Substitutions in an antibody Fv designed against a KfrA DNA-binding domain protein

The target is a KfrA N-terminal DNA-binding domain-containing protein from Sphingomonas.

Target sequence: MMTEQITTVERAFELARSGACSSVNDLRQRLRREGYDAVHLHLHGASINKQLVDLMHAAKGSSGAE

Starting Fv, with the heavy and light chains each numbered sequentially: VH: QVQLVQSGAEVVKPGASVKVSCKASGYTITSYSTHWVRQAPGQGLEWIGSILARVGLINYAQKFQGRATLTVDTSISTAYMELSRLRSDDTAVYYCTRFDPRRGIGMDVWGKGTTVTVSS VL: DIVMTQTPLSLSVTPGQPASISCKSSQSYVDEYGDTLLSWYLQKPGQSPQSLIYKVSNRHSGVPDRFSGSGSGTDFTLKISRVEAEDVGVYYCGQEDNYLMTFGSGTKVEIK

Backbone model:
């Protein structure tokens, strides 16, 4: 509904796990297209970025396994 | 009806690891982040980390990075916190609690705590 | 990281008198919903913490209206209009910042 939509970080993790994004920049662009504001601010930090990269790599590994 | 049930007290030796469980009932564990907080005897609350199992988001306080490991087994609605390379100053009561980041209602439900004693 | 400075460290209060606890954060934070996730918790002797106030000023269900929270930016206050014997314990402020949590050092409230 209104204030209970999922957060920018939650959506970023969903996109990373889906295998649809190949880089953090790609992922940020998709978030902006989905209507999220200030994406860079909410995805700031080495821990979050490392986790996103690891998730995107794992998603491609699963897809690549077939 | 909503509750968090934690595993029993542990006595462990320095250098060992401990794994504390936290079973969620009355709600869907993936709908909330699960936070771990400890309290040494006579001391305040110290945040350890959080896990949002729905998307796999994990955060640790800097002090615990590399020593703490948070997991969730969604099939049994149970969160786990493992702390390795234990020292005597890790002696504390370890709490699990939940938080909904979308509604921001704070940590509204807490486990009763698990006493971990590191005895040299 | 955000540091929460809580004052005083202890409070000895005559029953029926007011009490006030201050919590100051090292930097302000507002989440993407426009909220400051500053909460107050009470830990009564021998118990787990319990939530009193969320989002600065909102009382949790069942919390008496003698408890009120206020503040903005970096400065926050919990007030108890008339302290009762059941209010004894340690009060903590806590702020959630993008899935991270920081607690104040606690304020012990006791009856004199």
């Amino acid at each position: 509904m209104m204030t209970e939509q999922i957060t920018t970080v939650e959506r970023a993790f969903e996109l990373a796990r889906s295998g649809a994004c190949s880089s953090v920049n790609d992922l940020r662009q998709r978030l902006r297209r989905e209507g999220y504001d200030a994406v860079h601010l909410h995805l700031h930090g080495a821990s979050i970025n490392k986790q996103l990269v690891d998730l995107m790599h794992a998603a491609k590994g699963s897809s690549g396994a077939e | 009806q909503v509750q968090l049930v934690q595993s029993g007290a542990e006595v462990v030796k320095p250098g060992a690891s401990v794994k504390v469980s936290c079973k969620a009932s009355g709600y869907t564990i993936t709908s909330y982040s699960t936070h771990w907080v400890r309290q040494a005897p006579g001391q305040g609350l110290e945040w350890i980390g959080s896990i949002l199992a729905r998307v796999g988001l994990i955060n640790y306080a800097q002090k615990f990075q590399g020593r703490a490991t948070l997991t969730v087994d969604t099939s049994i609605s149970t969160a786990y916190m493992e702390l390795s390379r234990l020292r005597s100053d890790d002696t504390a009561v370890y709490y699990c609690t939940r938080f909904d980041p979308r509604r921001g209602i704070g940590m509204d439900v807490w486990g009763k705590g698990t006493t971990v004693t590191v005895s040299s | 990281d955000i540091v929460m400075t809580q004052t005083p460290l202890s409070l000895s209060v005559t029953p029926g008198q007011p009490a006030s606890i201050s919590c100051k954060s090292s930097q302000s934070y507002v989440d993407e919903y426009g909220d400051t996730l500053l909460s107050w918790y009470l830990q009564k002797p021998g118990q787990s913490p319990q939530s009193l106030i969320y989002k600065v000023s909102n009382r949790h269900s069942g919390v008496p209206d003698r408890f009120s929270g206020s503040g903005s930016g970096t400065d926050f206050t919990l007030k108890i209009s008339r302290v009762e014997a059941e209010d004894v314990g340690v009060y903590y402020c806590g702020q959630e910042d993008n899935y991270l949590m920081t607690f104040g050092s606690g304020t012990k409230v006791e009856i004199k």

All structures and binding outcomes described here are computed, and none has been measured.

Trial 1 makes the substitution heavy Arg54Glu in CDR-H2, where the arginine forms salt bridges with target Glu10 and Glu14. Predicted affinity is far lower than for the starting design, which remains the baseline. The variant cannot be placed on the target with confidence. A likely reason is that reversing the charge removes the salt bridges and sets a carboxylate against an already acidic patch.

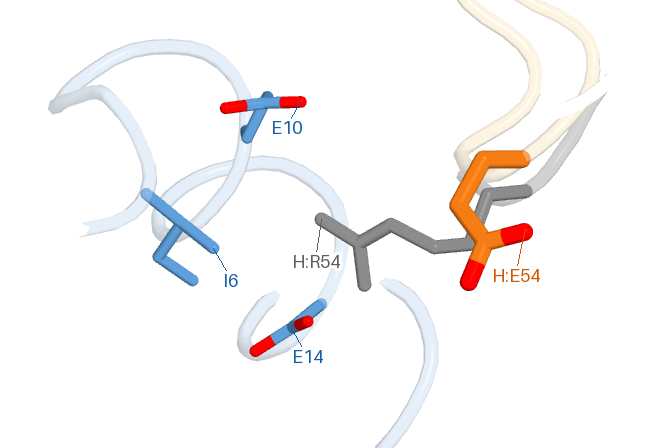
Heavy Arg54Glu, with the old side chain in gray, the new one in orange and target Ile6, Glu10 and Glu14 in blue. Here and below, any dashes link polar atoms that lie close in one sampled model; the text goes by what most predictions agree on, which may be fewer bonds.

Trial 2 tests heavy Val55Asn at the next position, where valine rests against target Phe13. The substitution is predicted to diminish binding greatly and is discarded. No reliable binding geometry emerges, perhaps because a polar amide is a poor replacement for a hydrophobic group beside an aromatic ring.

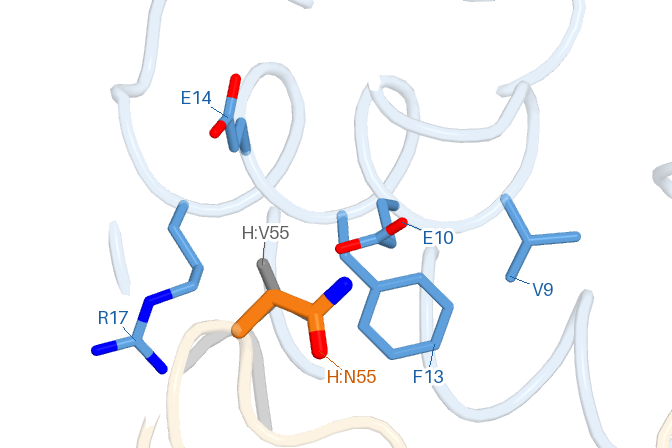
Heavy Val55Asn, laid onto the earlier design's pose, near target Glu10, Phe13 and Arg17.

In trial 3, heavy Val55Trp replaces the same partner of target Phe13 with a large aromatic side chain. Predicted affinity is lower, and valine stays. The arrangement of this complex is also uncertain. Taken with the asparagine result, this suggests that the site suits a side chain that is both nonpolar and compact.

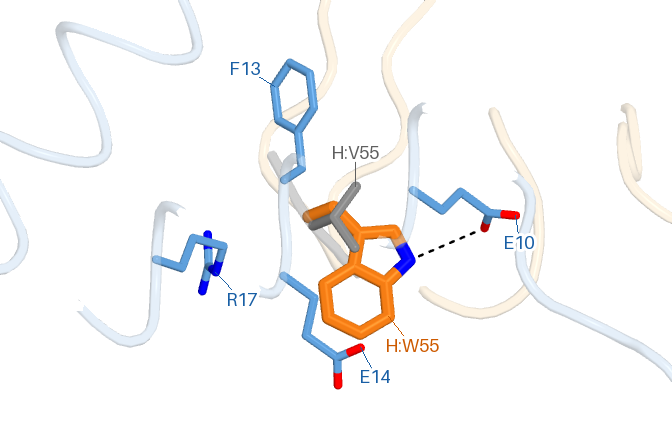
Heavy Val55Trp with target Glu10, Phe13, Glu14 and Arg17.

Trial 4 introduces heavy Ile58Asn in CDR-H2, at a residue that makes a backbone hydrogen bond to target Gln51. Predicted affinity is essentially unchanged, so the baseline stands. Asparagine keeps the hydrogen bond, as is reasonable for a main-chain interaction, and the isoleucine side chain appears to contribute little.

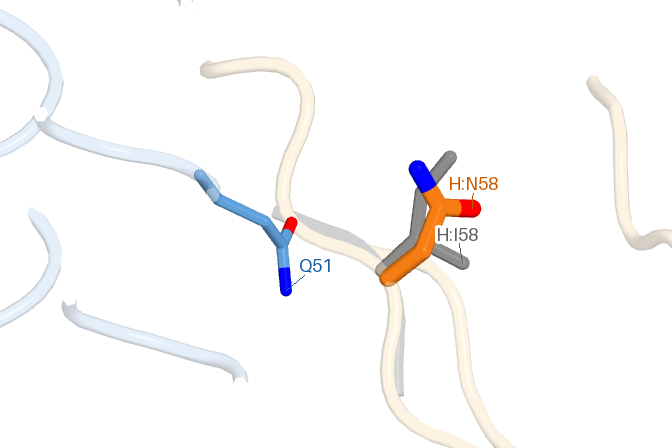
Heavy Ile58Asn beside target Gln51.

Trial 5 moves to CDR-L1 with light Glu32Leu. The glutamate lies against target Thr7, Thr8 and His42 and hydrogen-bonds to both the backbone and the side chain of Thr8. Leucine is predicted to diminish binding and is not adopted. Its contacts cannot be assigned reliably, but a hydrocarbon side chain cannot accept hydrogen bonds, which probably accounts for the loss.

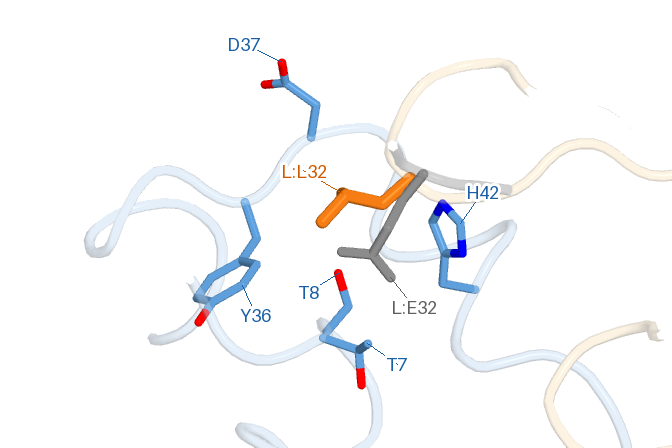
Light Glu32Leu among target Thr7, Thr8, Tyr36 and His42.

Trial 6 tests heavy Ile58Phe, again at the residue whose backbone bonds to target Gln51. The substitution is predicted to boost binding, and this design becomes the baseline. Phenylalanine preserves the hydrogen bond and also packs against Gln51. Its broad, flat ring seems to supply a contact surface that neither isoleucine nor asparagine offers.

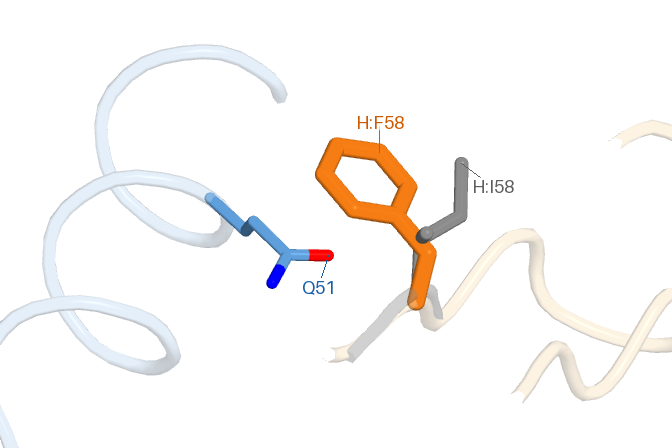
Heavy Ile58Phe beside target Gln51.

In trial 7, light Asp31Arg reverses the charge of a CDR-L1 residue that only grazes target His42. Predicted affinity is lower, and aspartate is retained. The arginine makes marginal contact with target Leu41 and His42, while the adjacent light Glu32 loses its packing against target Thr7 and its hydrogen bonds to Thr8. The cost therefore looks indirect, arising from a disturbed neighbor.

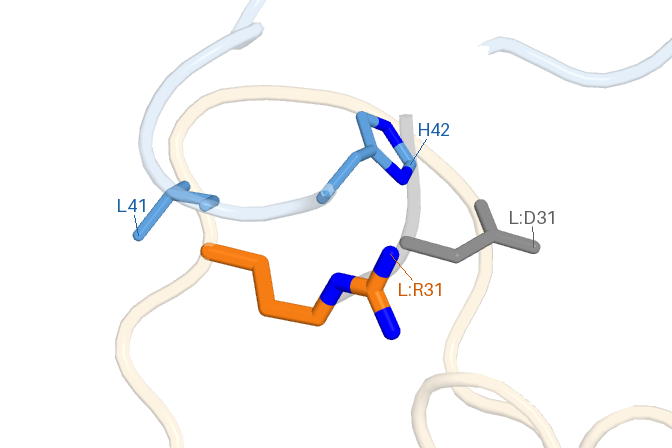
Light Asp31Arg near target Leu41 and His42, with the old binder laid onto the new pose.

Trial 8 makes the substitution heavy Arg103Lys in CDR-H3, where the arginine lightly brushes target Glu4. There is no appreciable change in predicted affinity, and the baseline keeps arginine. Lysine has no persistent contact with the target, and heavy Arg102 loses the packing against Glu4 that it has in the baseline. These peripheral contacts apparently matter little.

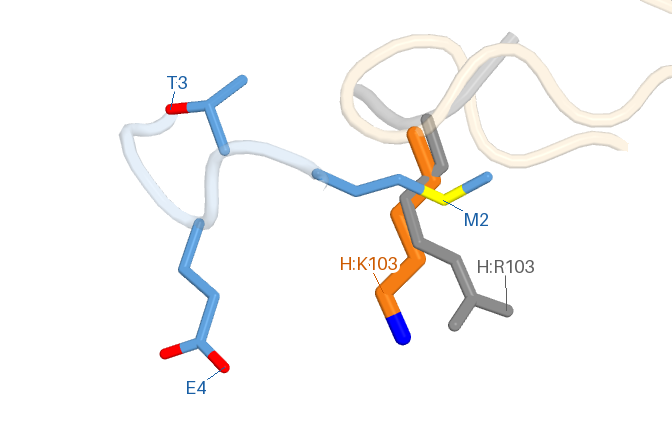
Heavy Arg103Lys with target Met2, Thr3 and Glu4.

Trial 9 tests heavy Leu57Tyr in CDR-H2, where leucine sits against target Val9 and Phe13. Predicted affinity is higher, and heavy Tyr57 joins Phe58 in the baseline. Tyrosine keeps the leucine's contacts and extends to target Ile48 and Gln51, although heavy Arg102 no longer packs against target Glu4. The gain plausibly comes from the longer aromatic side chain covering more of a largely hydrophobic surface formed by separate helical stretches of the target.

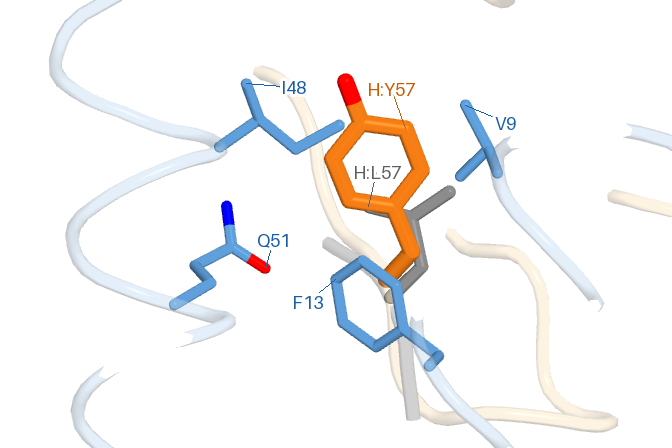
Heavy Leu57Tyr with target Val9, Phe13, Ile48 and Gln51.

In trial 10, light His60Leu alters a CDR-L2 residue that has no stable contact with the target. Predicted binding stays about the same, and the substitution is not carried forward. Leucine does not engage the target either, consistent with a position outside the interface.

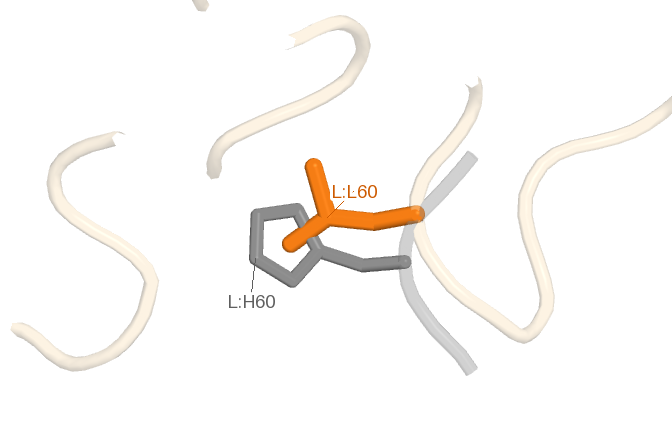
Light His60Leu, with no target residue near enough to be drawn.

Trial 11 introduces heavy Phe58Asn, at the residue that both packs against target Gln51 and bonds to it through the backbone. Predicted affinity is much lower, so phenylalanine remains. Asparagine holds the hydrogen bond but loses the packing, which supports a contribution from the ring itself. The drop is larger than trials 4 and 6 would suggest. The ring may matter more now that heavy Tyr57 also reaches Gln51, though the contacts do not establish this.

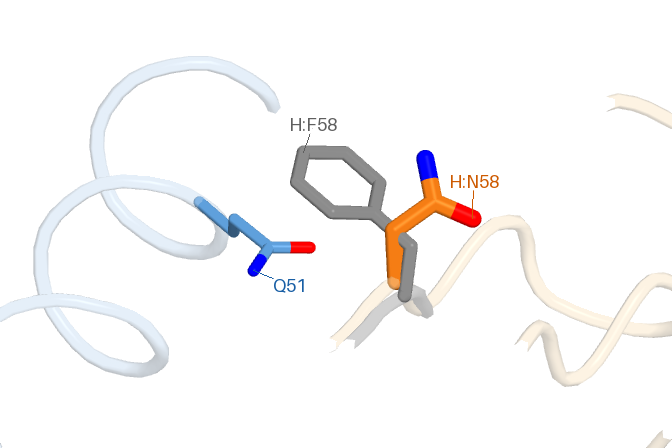
Heavy Phe58Asn beside target Gln51.

Trial 12 lengthens a CDR-L3 side chain with light Asn98Gln. The asparagine hydrogen-bonds to the backbone of target His42. The variant is about level with the baseline in predicted affinity and is set aside. Glutamine bonds instead to the backbone of target Leu41 and lies against His42, apparently an even exchange.

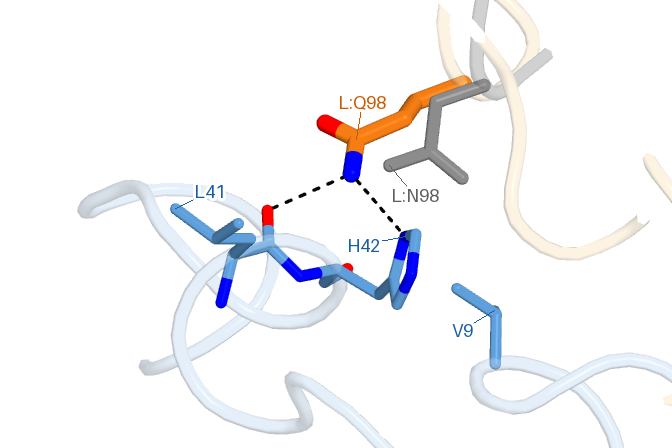
Light Asn98Gln with target Val9, Leu41 and His42.

Trial 13 tests heavy Pro101Tyr in CDR-H3, where proline has only a glancing contact with target Thr7. The substitution is predicted to boost binding greatly and enters the baseline. Tyrosine packs against target Thr7 and Glu10 and hydrogen-bonds to Glu10, while heavy Leu52 loses its contact with that glutamate. The ring probably fills underused space and brings a hydrogen-bond donor to the acidic patch. Removing proline may also change the shapes available to the loop.

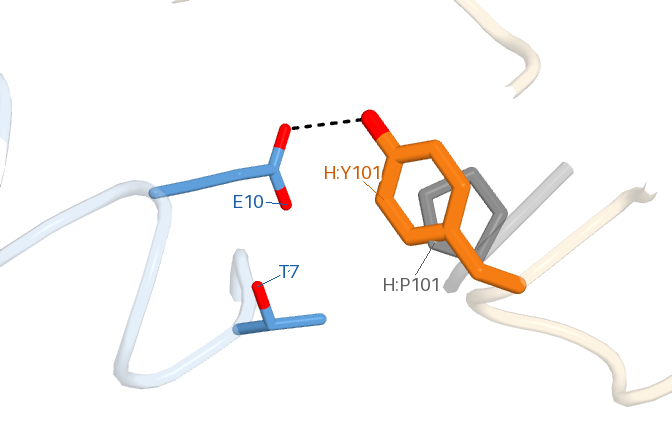
Heavy Pro101Tyr with target Thr7 and Glu10.

In trial 14, heavy Tyr57Leu restores the starting residue at a position where tyrosine touches target Val9, Phe13, Ile48 and Gln51. Predicted affinity is far lower, and tyrosine is kept. Leucine reaches only Val9 and Phe13, and light Tyr33 loses its hydrogen bond to the backbone of target Gln5. The wider reach of heavy Tyr57 thus seems to remain important with heavy Tyr101 in place, and it may help to seat the Fv as a whole.

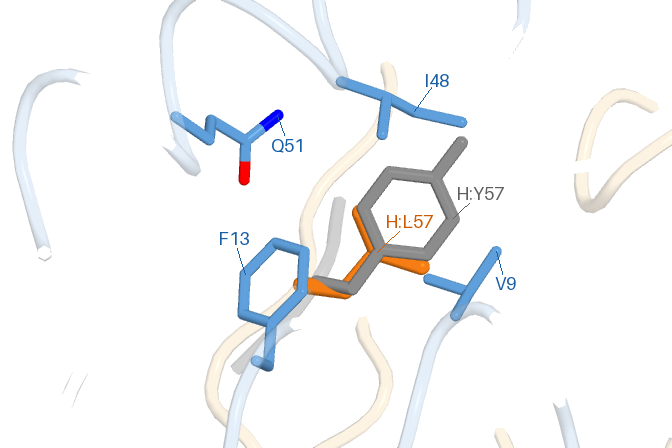
Heavy Tyr57Leu with target Val9, Phe13, Ile48 and Gln51.

Trial 15 makes the substitution light Glu32Asn. In the current baseline, the glutamate contacts target Thr7 and His42 and hydrogen-bonds to the backbone and side chain of Thr8. Asparagine is predicted to diminish binding, leaving the baseline as it is. It packs against and hydrogen-bonds to His42 but no longer engages Thr7 or Thr8. In addition, light Tyr33 loses its contacts with target Gln5 and Thr7, and heavy Arg102 comes away from target Ile6. Since both leucine and asparagine fall short, the position probably depends on glutamate's combination of length and a charged hydrogen-bond acceptor.

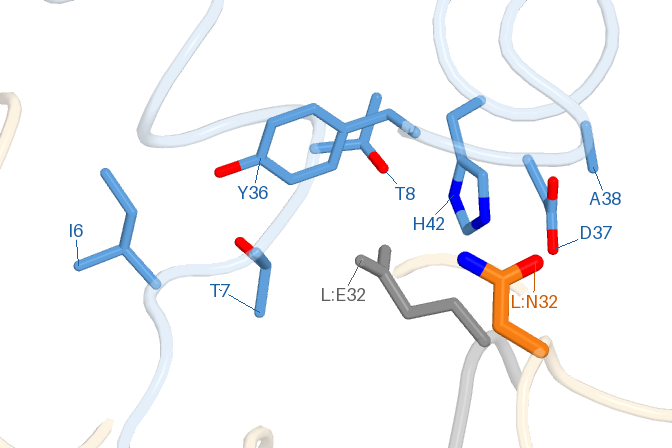
Light Glu32Asn among target Ile6, Thr7, Thr8 and His42.

Trial 16 tests heavy Tyr101Asp, replacing the ring that lies against target Thr7 and Glu10 and hydrogen-bonds to Glu10. Predicted affinity is much lower, and the substitution is discarded. Aspartate makes no lasting contact with the target. Heavy Leu52 regains its packing against target Glu10, and light Glu32 against target Thr8, without making up the deficit. Aspartate is probably too short and may be repelled by Glu10. The result also suggests that the gain in trial 13 owes more to tyrosine than to the mere absence of proline.

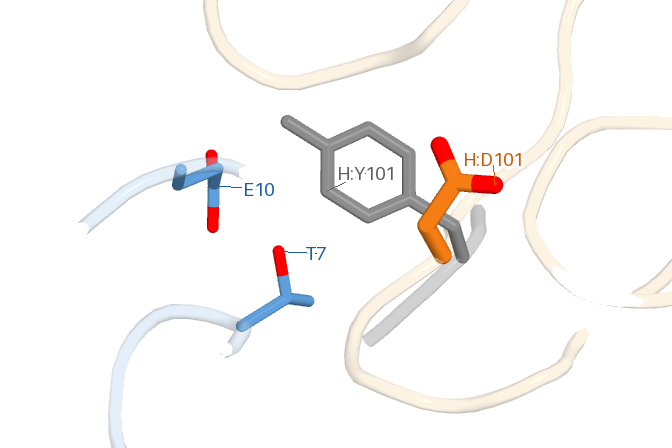
Heavy Tyr101Asp with target Thr7 and Glu10.

The best design overall is that of trial 13, which carries heavy Leu57Tyr + Ile58Phe + Pro101Tyr and an unchanged light chain. Its predicted affinity is far higher than that of the starting Fv, and its interface is modelled with confidence.

Final Fv: VH: QVQLVQSGAEVVKPGASVKVSCKASGYTITSYSTHWVRQAPGQGLEWIGSILARVGYFNYAQKFQGRATLTVDTSISTAYMELSRLRSDDTAVYYCTRFDYRRGIGMDVWGKGTTVTVSS VL: DIVMTQTPLSLSVTPGQPASISCKSSQSYVDEYGDTLLSWYLQKPGQSPQSLIYKVSNRHSGVPDRFSGSGSGTDFTLKISRVEAEDVGVYYCGQEDNYLMTFGSGTKVEIK

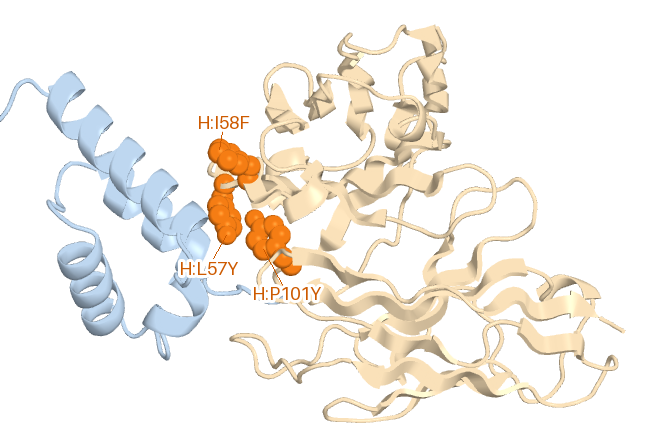
The whole final complex, with the target in pale blue, the binder in pale orange and the side chains that differ from the start as orange spheres.

Against this target, the predictions favor positive charge and hydrogen-bond donors facing target Glu10 and Glu14. Heavy Arg54 forms salt bridges with both, heavy Arg102 (not varied here) pairs with Glu10, and heavy Tyr101 adds packing and a hydrogen bond. Over target Val9, Phe13, Ile48 and Gln51, they favor the aromatic side chains of heavy Tyr57 and Phe58, with a compact nonpolar residue, heavy Val55, beside Phe13. On the light chain, they favor Glu32 bonded to target Thr8, with light Asp31 preferred to arginine next to it. Light Tyr33 and Tyr99 also contact the target around Thr7, but their contributions are untested.

The predictions weigh against acidic residues at heavy 54 or 101, a polar or bulky residue at heavy 55, smaller side chains in place of the rings at heavy 57 and 58, and substitutions that take light Glu32 off target Thr8. Conservative substitutions at heavy 103 and light 98, like the substitution away from the interface at light 60, make little predicted difference.